Designing a binder for nucleoside diphosphate kinase, round by round

The target is a bacterial nucleoside diphosphate kinase, an enzyme that passes phosphate groups between nucleotides; the sequence shown may be one domain of it.

Target sequence: MRGPIELTLVMVKPDAMQRRLLGTIIRRLERKGLVMVAGDLRQLSRDTAASHYATHQGKDFYQRLLKFITSGPVFVSVWRGPQAIQRVRTLVGATSPDEAHPGTIRGDFALHITQNLVHASDSLTSAGREIALFFPDEDFFDITAVDADLLSPPE

The binder is a helical miniprotein of 82 residues.

Starting design: SKERLRRIREFAEEFYKEHGKGATVPEFKGFLIMFTARFGLDEELVDEAEKLLEKLNMPEKDKEILRKKLEKMRRKARELAQ

Predicted starting complex, target first:
């Protein structure tokens, strides 16, 4: 149909959880036709957080980032759909509040550049790595049984 | 089809370009997740994943872990084909 089928990781961060935005964020993704194929509410260990943010190791803000992401529960989830990586990033909006457009999650709800509600994978390589990091025991072998008929409606 | 196999091989080659000198078990597992999501699980996909695994510069004991995962995927692929 349109675009290659992809999986991507979405994490609802502690600030969004505290502001009770979880349902709002999930609904926006589902309304765009994306399908959640894994989800878990969890408290990140420091080791898992460090692995997720390993590319930022050594930067001035790194320790604050680790403290933030471990400061409360997060909801980690895997989403499936055509071009899911870019579609989710479009729905989430720009990282900077000044650049995030109205209608995107960050444009509508984000208050800060650093506490910015949501993480979404930014590439095929990072999506694979992040999904494997957060869902190491999940096999996604049967994923095609989830949504086939919705994409080809009878007429 | 010939076009599907060509695209499968291109996808695998991109992973090899990025990781062939030092792939890890988690990196290859992440690749398998994205590979099956893109193309669907069947024996042709598993064949190409096995070829890629054998080319990677990776400790033999890590390859053994991943060979077992590919065997499980092959059994699942056969189930789905029925």
């Amino acid at each position: 149909m349109r675009g290659p089928i992809e999986l991507t990781l979405v994490m609802v961060k502690p600030d969004a959880m505290q502001r009770r935005l979880l349902g709002t964020i999930i609904r926006r993704l589902e309304r765009k036709g994306l399908v959640m194929v894994a989800g878990d509410l969890r408290q990140l260990s420091r080791d898992t957080a460090a692995s997720h943010y390993a590319t930022h190791q050594g930067k001035d803000f790194y320790q604050r980032l680790l403290k933030f992401i471990t400061s409360g529960p997060v909801f980690v989830s895997v989403w499936r759909g055509p071009q899911a990586i870019q579609r989710v990033r479009t729905l989430v909006g720009a990282t900077s509040p000044d650049e995030a457009h109205p209608g995107t999650i960050r444009g509508d709800f984000a208050l800060h550049i650093t506490q910015n509600l949501v993480h979404a994978s930014d590439s095929l390589t990072s999506a694979g790595r992040e999904i494997a990091l957060f869902f190491p025991d999940e096999d996604f072998f049967d994923i095609t049984a989830v949504d086939a008929d919705l994409l080809s409606p009878p007429e | 089809s010939k076009e599907r196999l060509r695209r499968i091989r291109e996808f695998a080659e991109e992973f090899y370009k990025e990781h062939g000198k030092g792939a890890t078990v988690p990196e290859f597992k992440g690749f398998l997740i994205m590979f099956t999501a893109r193309f669907g699980l069947d024996e042709e996909l598993v064949d190409e994943a096995e070829k890629l695994l054998e080319k990677l510069n990776m400790p033999e004991k890590d390859k053994e872990i991943l060979r077992k995962k590919l065997e499980k995927m092959r059994r699942k692929a056969r189930e789905l084909a029925q």

Three parts of the binder meet the target. In helix 1, Phe11 sits against target Leu124 and Glu18 hydrogen-bonds to target Thr125. Helix 2 supplies the middle: Ile33 rests among target Ile131, Ala132 and Phe140, Met34 reaches target Leu7, Leu124, Ala127 and Gly128, Ala37 touches target Leu7, and Arg38 lies on target Pro4. At the far edge, Leu41 in the following loop and Met73 and Lys76 in helix 4 contact target Phe141, while Lys69 and Lys72 form salt bridges with target Asp139, and Lys76 forms one with target Asp142.

Every structure and every change in binding described here is a computer model's prediction, not a laboratory observation. Each round mutates the template, meaning the best design so far, and the mutations are kept only if the new design is predicted to be better.

1. Round 1. What happens to the greasy contacts under Phe11Thr/Ile33Tyr? Phe11, in helix 1, covers target Leu124. Ile33, in helix 2, nestles against target Ile131, Ala132 and Phe140.
Result: The pair is predicted to destabilize the complex by a large margin, and the template stays as it was. The model gives no trustworthy placement for either new side chain, so the contacts cannot explain the drop. One possible reason is size: threonine is much smaller than phenylalanine, and tyrosine bulkier than isoleucine.

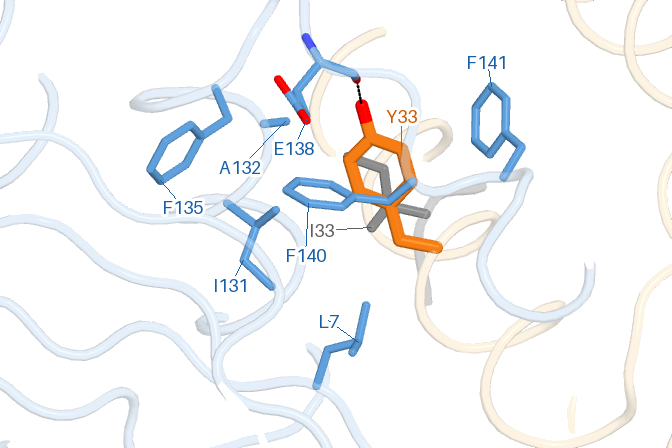
Close-up of Ile33Tyr near target Ile131, Ala132 and Phe140, with the old side chain in gray, the new one in orange and the target's residues in blue. In every panel, a dashed line is a polar contact in that particular model; the description keeps to bonds found in a majority of the models.

2. Round 2. Can the start of helix 2 and the charged edge both change, through Pro26Leu/Lys76Arg? Pro26 only grazes target Ala132. Lys76, in helix 4, lies on target Phe141 and pairs with target Asp142.
Result: The double mutant far outperforms the template in silico and replaces it, so Leu26 and Arg76 are carried forward. Leu26 now contacts target Arg129, Ala132 and Leu133, while Arg76 keeps the salt bridge to Asp142. Glu18 also touches Thr125 more closely. Leucine's larger nonpolar side chain probably helps, but the two mutations were not tested apart.

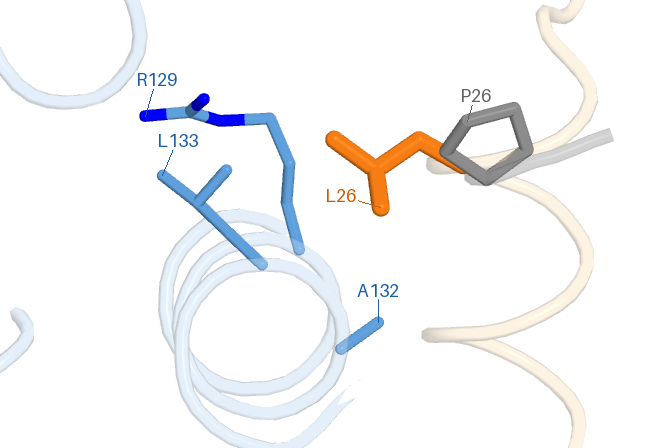
Close-up of Pro26Leu beside target Arg129, Ala132 and Leu133.

3. Round 3. How much does shape matter here, in Leu26Ile/Gly30Tyr? Leu26 fills the patch formed by target Arg129, Ala132 and Leu133. Gly30, one turn further along helix 2, lightly meets target Gly128, Arg129 and Ala132.
Result: Predicted affinity decreases sharply, and the template is unchanged. Neither new residue has a reliable modelled position. Tyrosine is far larger than glycine, so crowding is a plausible cause, though the isoleucine may share the blame.

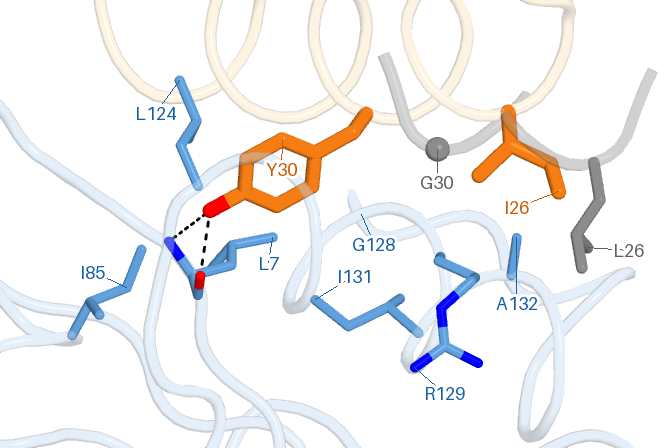
Close-up of Leu26Ile and Gly30Tyr near target Gly128, Arg129 and Ala132.

4. Round 4. Are the end of helix 2 and the loop after it open to small or polar residues, as in Arg38Ser/Leu41His? In the template, Arg38 lies on target Pro4, hydrogen-bonds to the backbone of target Ile5 and forms a salt bridge with target Glu6. Leu41 covers target Phe141.
Result: This version is predicted to bind worse, and it is set aside. Ser38 keeps the hydrogen bond to Ile5 but loses the other two contacts, and His41 has no lasting contact. Thr36 and Met73 also leave Phe141, and Arg76 loses its salt bridge. Serine is short and uncharged, so it cannot replace arginine's pairing with Glu6.

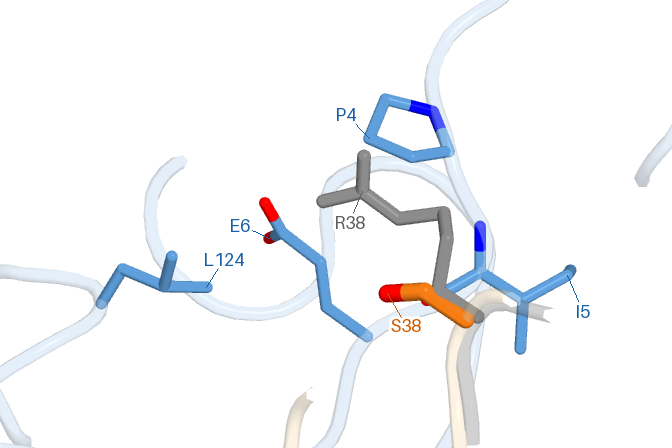
Close-up of Arg38Ser near target Pro4, Ile5 and Glu6.

5. Round 5. Is a smaller side chain acceptable in place of glycine, in Gly30Thr/Gly40Asn? Gly30 lies close to target Gly128, Arg129 and Ala132, with light contact. Gly40, in the loop after helix 2, has no steady contact with the target.
Result: The change is predicted to impair binding severely, so neither mutation is kept. The model cannot place either residue with confidence. Threonine adds bulk where glycine has none, which may be the problem at position 30, but Asn40 cannot be ruled out.

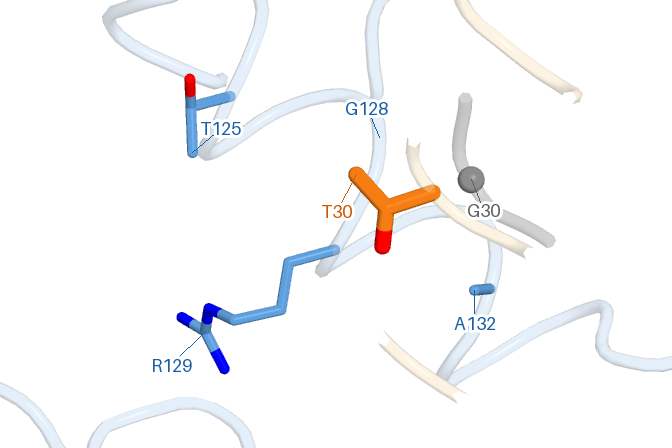
Close-up of Gly30Thr beside target Gly128, Arg129 and Ala132.

6. Round 6. What if a charge becomes greasy and a greasy residue becomes polar, in Lys29Leu/Ile33Gln? Lys29 brushes target Ala132. Ile33 sits among target Ile131, Ala132 and Phe140.
Result: The double mutant underperforms the template by a wide margin in silico. Leu29 still only brushes Ala132. Gln33 keeps Phe140 and hydrogen-bonds to the backbone of target Phe135, but gives up Ile131 and Ala132. Glu18, Met34 and Thr36 each lose a contact too. A polar side chain probably suits this nonpolar pocket poorly, even with a new hydrogen bond.

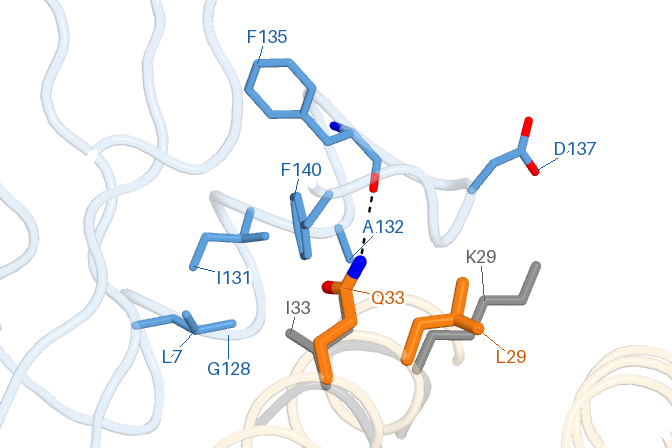
Close-up of Lys29Leu and Ile33Gln near target Ile131, Ala132, Phe135 and Phe140.

7. Round 7. Can helix 1 exchange its aromatic and acidic roles, through Phe11Asn/Glu18Phe? Phe11 covers target Leu124. Glu18 both touches and hydrogen-bonds to target Thr125.
Result: The complex is predicted to be less stable, and the template holds. Neither Asn11 nor Phe18 keeps a steady contact with the target. Asparagine is too polar and small to stand in for phenylalanine against a leucine, and phenylalanine's side chain cannot hydrogen-bond to Thr125. Which loss costs more is unclear.

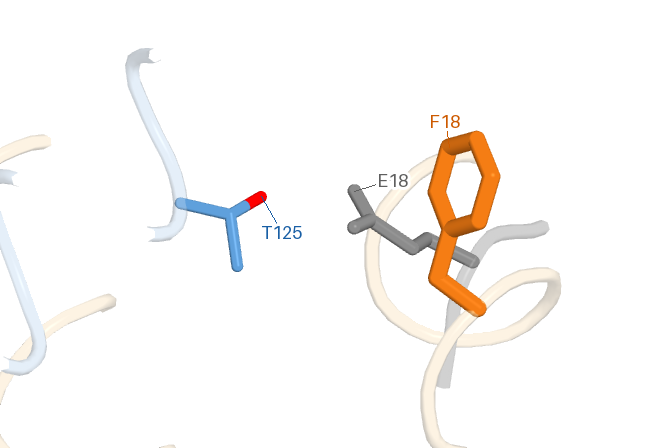
Close-up of Glu18Phe near target Thr125.

8. Round 8. Would an aromatic residue with a hydroxyl do better, in Glu18Tyr/Arg76Asn? Glu18 holds target Thr125 by contact and a hydrogen bond. Arg76 lies against target Asp142 and forms a salt bridge with it.
Result: Predicted affinity decreases, and both original residues remain. Tyr18 still touches Thr125, but without the hydrogen bond. Asn76 shifts to target Phe141 and, being uncharged, cannot form the salt bridge to Asp142. Either loss could contribute.

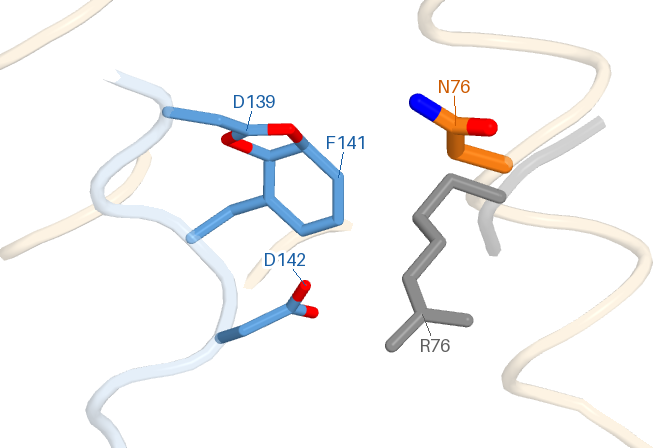
Close-up of Arg76Asn near target Asp139, Phe141 and Asp142.

9. Round 9. Can bulk move from helix 1 to helix 2, in Phe11Val/Met34Tyr? Phe11 rests on target Leu124. Met34 reaches across target Leu7, Leu124, Ala127 and Gly128.
Result: The swap is predicted to bind far worse and is dropped. Val11 has no steady contact, and Tyr34 retains only Leu124. Glu18 loses its hold on Thr125, and Ile33 moves off Phe140. Valine is probably too small to replace phenylalanine, while the rigid ring of tyrosine seems a poor substitute for flexible methionine.

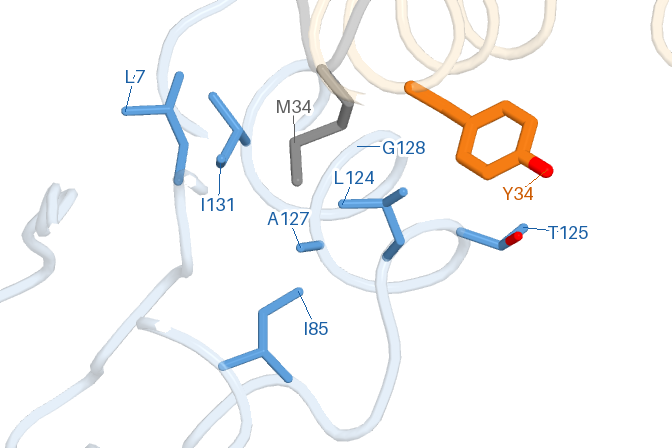
Close-up of Met34Tyr near target Leu7, Leu124, Ala127 and Gly128.

10. Round 10. Can a larger residue at one place pay for a smaller one nearby, in Ile33Ala/Ala37Met? Ile33 touches target Ile131, Ala132 and Phe140. Ala37, one turn later in helix 2, touches target Leu7.
Result: In silico, the answer is a large drop in binding, so the template does not change. Met37 gains contacts with target Ile5, Glu6, Leu7, Arg80 and Thr144, yet Ala33 now only skims Leu7 and Phe140. Alanine is likely too small for the pocket Ile33 filled, and the added contacts do not make up for it.

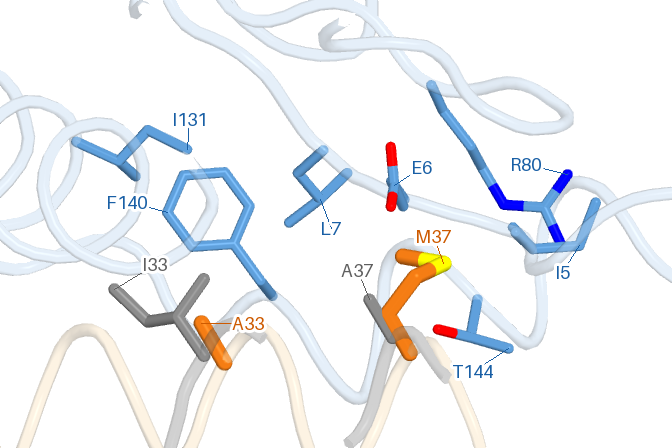
Close-up of Ile33Ala and Ala37Met near target Ile5, Leu7, Arg80 and Phe140.

11. Round 11. Does negative charge fit near target Arg80, through Ala37Glu/Gly40Asp? Ala37 touches target Leu7, and Gly40 has no steady contact.
Result: Predicted binding is about the same, and the template is retained. Glu37 keeps Leu7 and forms a salt bridge with Arg80, as opposite charges allow. Asp40 still makes no steady contact. Elsewhere, Ile33 and Lys69 gain contacts with target Glu138, but Thr36 and Met73 leave Phe141 and Arg76 loses its salt bridge. The gains and losses seem to cancel.

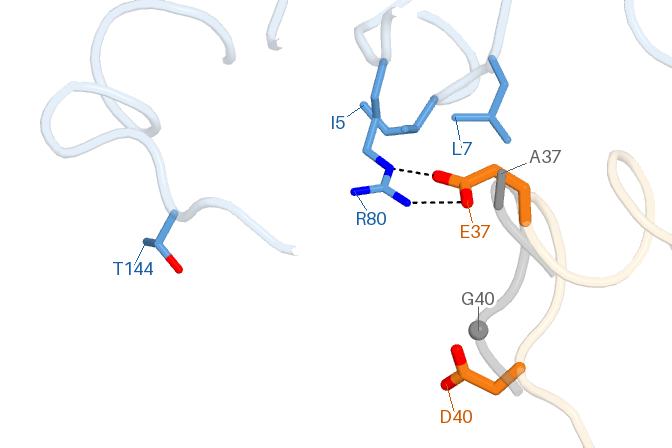
Close-up of Ala37Glu and Gly40Asp near target Leu7 and Arg80.

12. Round 12. What do a proline and a large ring do to helix 2, in Gly30Pro/Ala37Phe? Gly30 sits lightly by target Gly128, Arg129 and Ala132. Ala37 touches target Leu7.
Result: This pair is predicted to destabilize the complex strongly, and it is not adopted. Neither residue can be placed reliably. Proline commonly disturbs the middle of a helix, which may explain much of the effect, though the bulky Phe37 may matter as well.

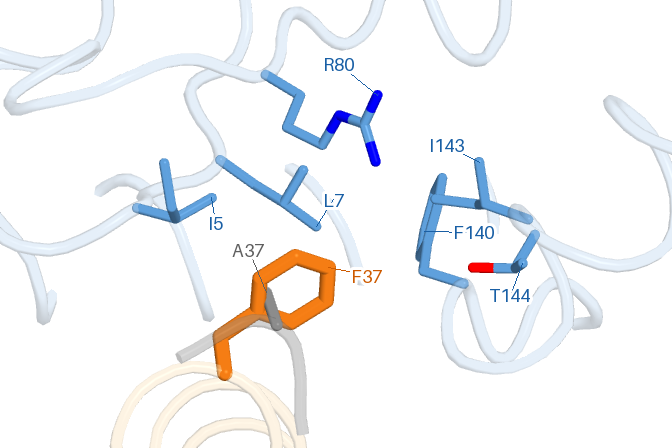
Close-up of Ala37Phe near target Leu7, Arg80 and Phe140.

13. Round 13. Can one polar residue become greasy while a greasy one becomes polar, in His19Leu/Met34Gln? His19, in helix 1, lightly meets target Thr125. Met34 touches target Leu7, Leu124, Ala127 and Gly128.
Result: The new version is predicted to improve binding and becomes the template, with Leu19 and Gln34 both carried forward. Leu19 sits more firmly on Thr125. Gln34 keeps Leu7 and Leu124 and hydrogen-bonds to the backbone of both. Glu27 now touches Arg129, while Arg38 loses its salt bridge with Glu6. Glutamine can form hydrogen bonds that methionine cannot, a likely benefit, but Leu19 may also help.

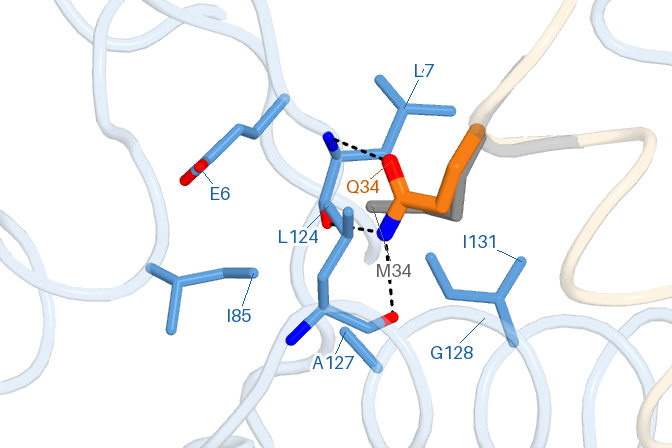
Close-up of Met34Gln near target Leu7, Leu124, Ala127 and Gly128.

14. Round 14. Does it matter which positive residue is used, in Arg6Lys/Arg76Lys? Arg6, in helix 1, has no steady contact. Arg76 forms a salt bridge with target Asp142.
Result: The model sees no clear difference, so the template stands. Lys6 remains without steady contact. Lys76 touches target Phe141 instead of pairing with Asp142, and Lys72 loses its salt bridge with Asp139. Positive charge is preserved at both mutated sites, which may be why so little changes.

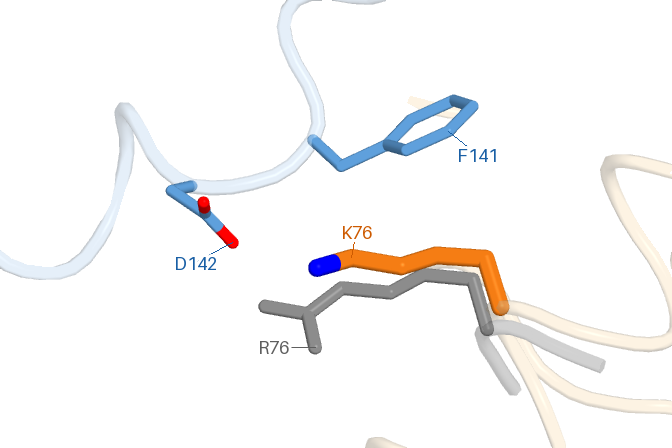
Close-up of Arg76Lys near target Phe141 and Asp142.

15. Round 15. Does methionine at position 37 fare differently with Ile33 intact, in Phe11His/Ala37Met? Phe11 covers target Leu124, and Ala37 touches target Leu7.
Result: The design is predicted to bind worse, and the template is kept. Met37 reaches target Ile5, Leu7 and Arg80, but His11 only skims Leu124, and Gln34 loses its hydrogen bond to the backbone of Leu124. Histidine is smaller and more polar than phenylalanine, so it probably covers a leucine less well.

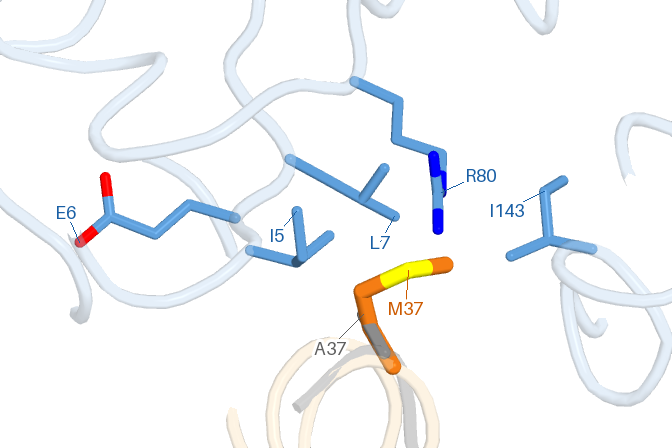
Close-up of Ala37Met near target Ile5, Leu7 and Arg80.

16. Round 16. How do reversed charge and a new acid behave, in Glu27Arg/Leu41Asp? Glu27, early in helix 2, touches target Arg129. Leu41 covers target Phe141.
Result: Binding is predicted to be impaired, and neither mutation is carried forward. Arg27 still touches Arg129, but Asp41 makes no steady contact. Phe15 gains Leu124 and Thr125, while Leu19 loses Thr125 and both Lys69 and Lys72 lose Asp139. Two like charges now meet at Arg129, and a charged residue replaces a greasy one beside Phe141; either could be the cause.

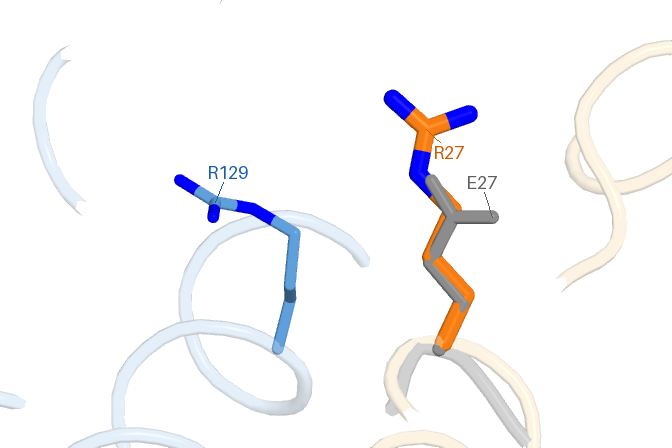
Close-up of Glu27Arg beside target Arg129.

17. Round 17. Can the charged edge do without two of its positive residues, in Lys72Phe/Arg76Asn? Lys72 forms a salt bridge with target Asp139, and Arg76 forms one with target Asp142.
Result: Predicted affinity is essentially level with the template, which remains in place. Both salt bridges go, and Phe72 and Asn76 instead touch target Phe141. New contact with that aromatic residue may offset the lost charge pairs.

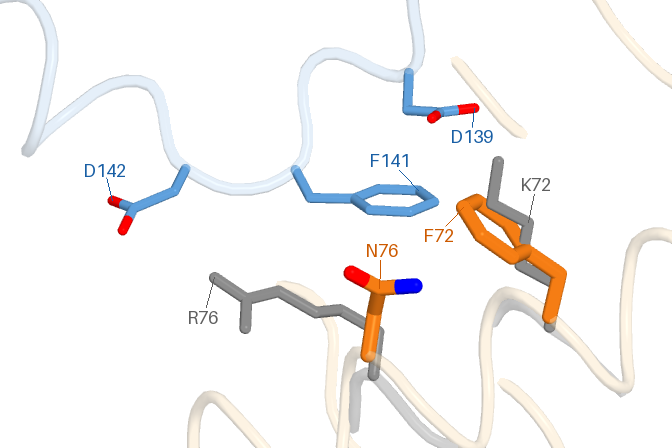
Close-up of Lys72Phe and Arg76Asn near target Asp139, Phe141 and Asp142.

18. Round 18. Does another branched residue fit at position 26, in Leu26Val/Gly30Tyr? Leu26 covers target Arg129, Ala132 and Leu133, and Gly30 lies lightly against target Gly128, Arg129 and Ala132.
Result: The pair is predicted to bind much worse and is rejected. Again the model offers no dependable position for either side chain. Valine is smaller than leucine and tyrosine much larger than glycine, so poor fit is likely, but the contributions cannot be separated.

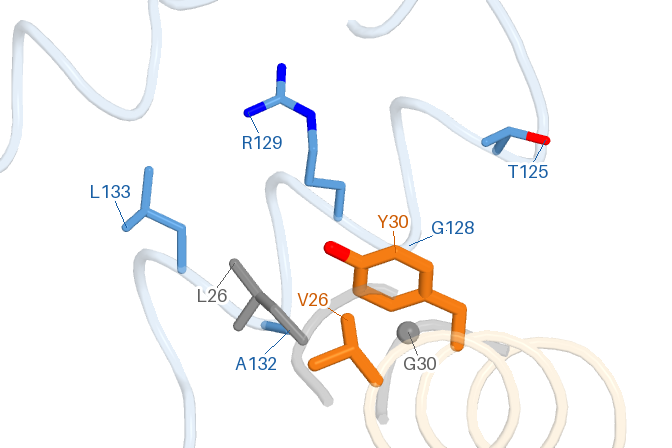
Close-up of Leu26Val and Gly30Tyr near target Arg129, Ala132 and Leu133.

19. Round 19. What if position 34 turns greasy again while position 27 turns positive, in Glu27Lys/Gln34Ile? Glu27 touches target Arg129. Gln34 touches target Leu7 and Leu124 and hydrogen-bonds to the backbone of both.
Result: The double mutant underperforms the template in silico, and Glu27 and Gln34 stay. Lys27 only skims Arg129, Ile34 keeps Leu124 alone, and Leu19 loses Thr125. Isoleucine's side chain cannot form Gln34's hydrogen bonds, and lysine places like charge near Arg129.

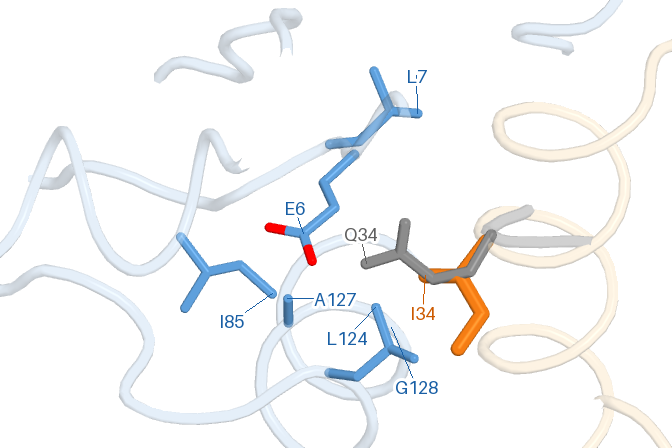
Close-up of Gln34Ile near target Leu7, Leu124, Ala127 and Gly128.

The best design overall is the Round 13 template: the start plus Pro26Leu, Lys76Arg, His19Leu and Met34Gln. It is predicted to bind far better than the start, and its modelled interface is confident.

Final design: SKERLRRIREFAEEFYKELGKGATVLEFKGFLIQFTARFGLDEELVDEAEKLLEKLNMPEKDKEILRKKLEKMRRRARELAQ

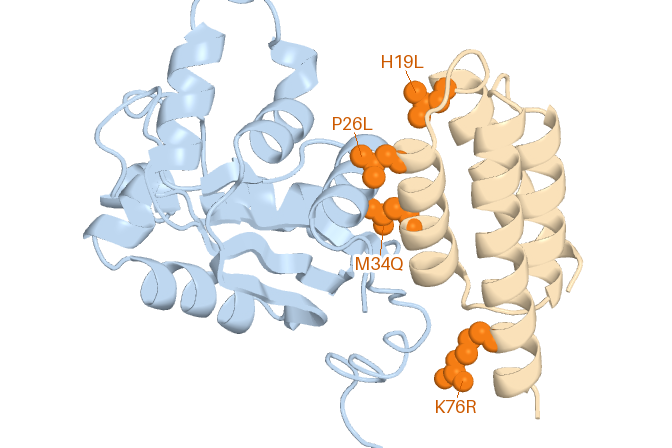
The whole final complex, with the target in pale blue, the binder in pale orange and the side chains that differ from the start as orange spheres.

What this target wants from a binder

The predictions favor a nonpolar centre with polar residues at chosen points. At position 33, isoleucine suits target Ile131, Ala132 and Phe140; tyrosine, glutamine and alanine all came with large predicted losses, though always beside another mutation. At position 11, phenylalanine against Leu124 is favored over threonine, asparagine, valine and histidine, with the same caution. Leucine at 26 appears in a much improved pair, and Leu19 in a better one.

Position 34 favors a side chain that can both touch Leu7 and Leu124 and hydrogen-bond to their backbone, as glutamine does. Position 18 favors glutamate, which hydrogen-bonds to Thr125. Glutamate at 27 looks preferable to a positive residue near Arg129.

Keep Gly30: every design replacing it is predicted to be far worse, although never in isolation. Position 37 seems safest small; glutamate is tolerated, while methionine and phenylalanine appear only in weaker designs. Arg38 and Leu41 also seem worth keeping, beside Pro4 and Phe141 respectively.

The edge near Asp139 and Asp142 welcomes positive charge but is more forgiving, since some designs without those salt bridges are predicted to do about as well. Above all, avoid bulk at Gly30 and polar or undersized residues in the nonpolar centre, and do not judge a mutation by its number of new contacts alone.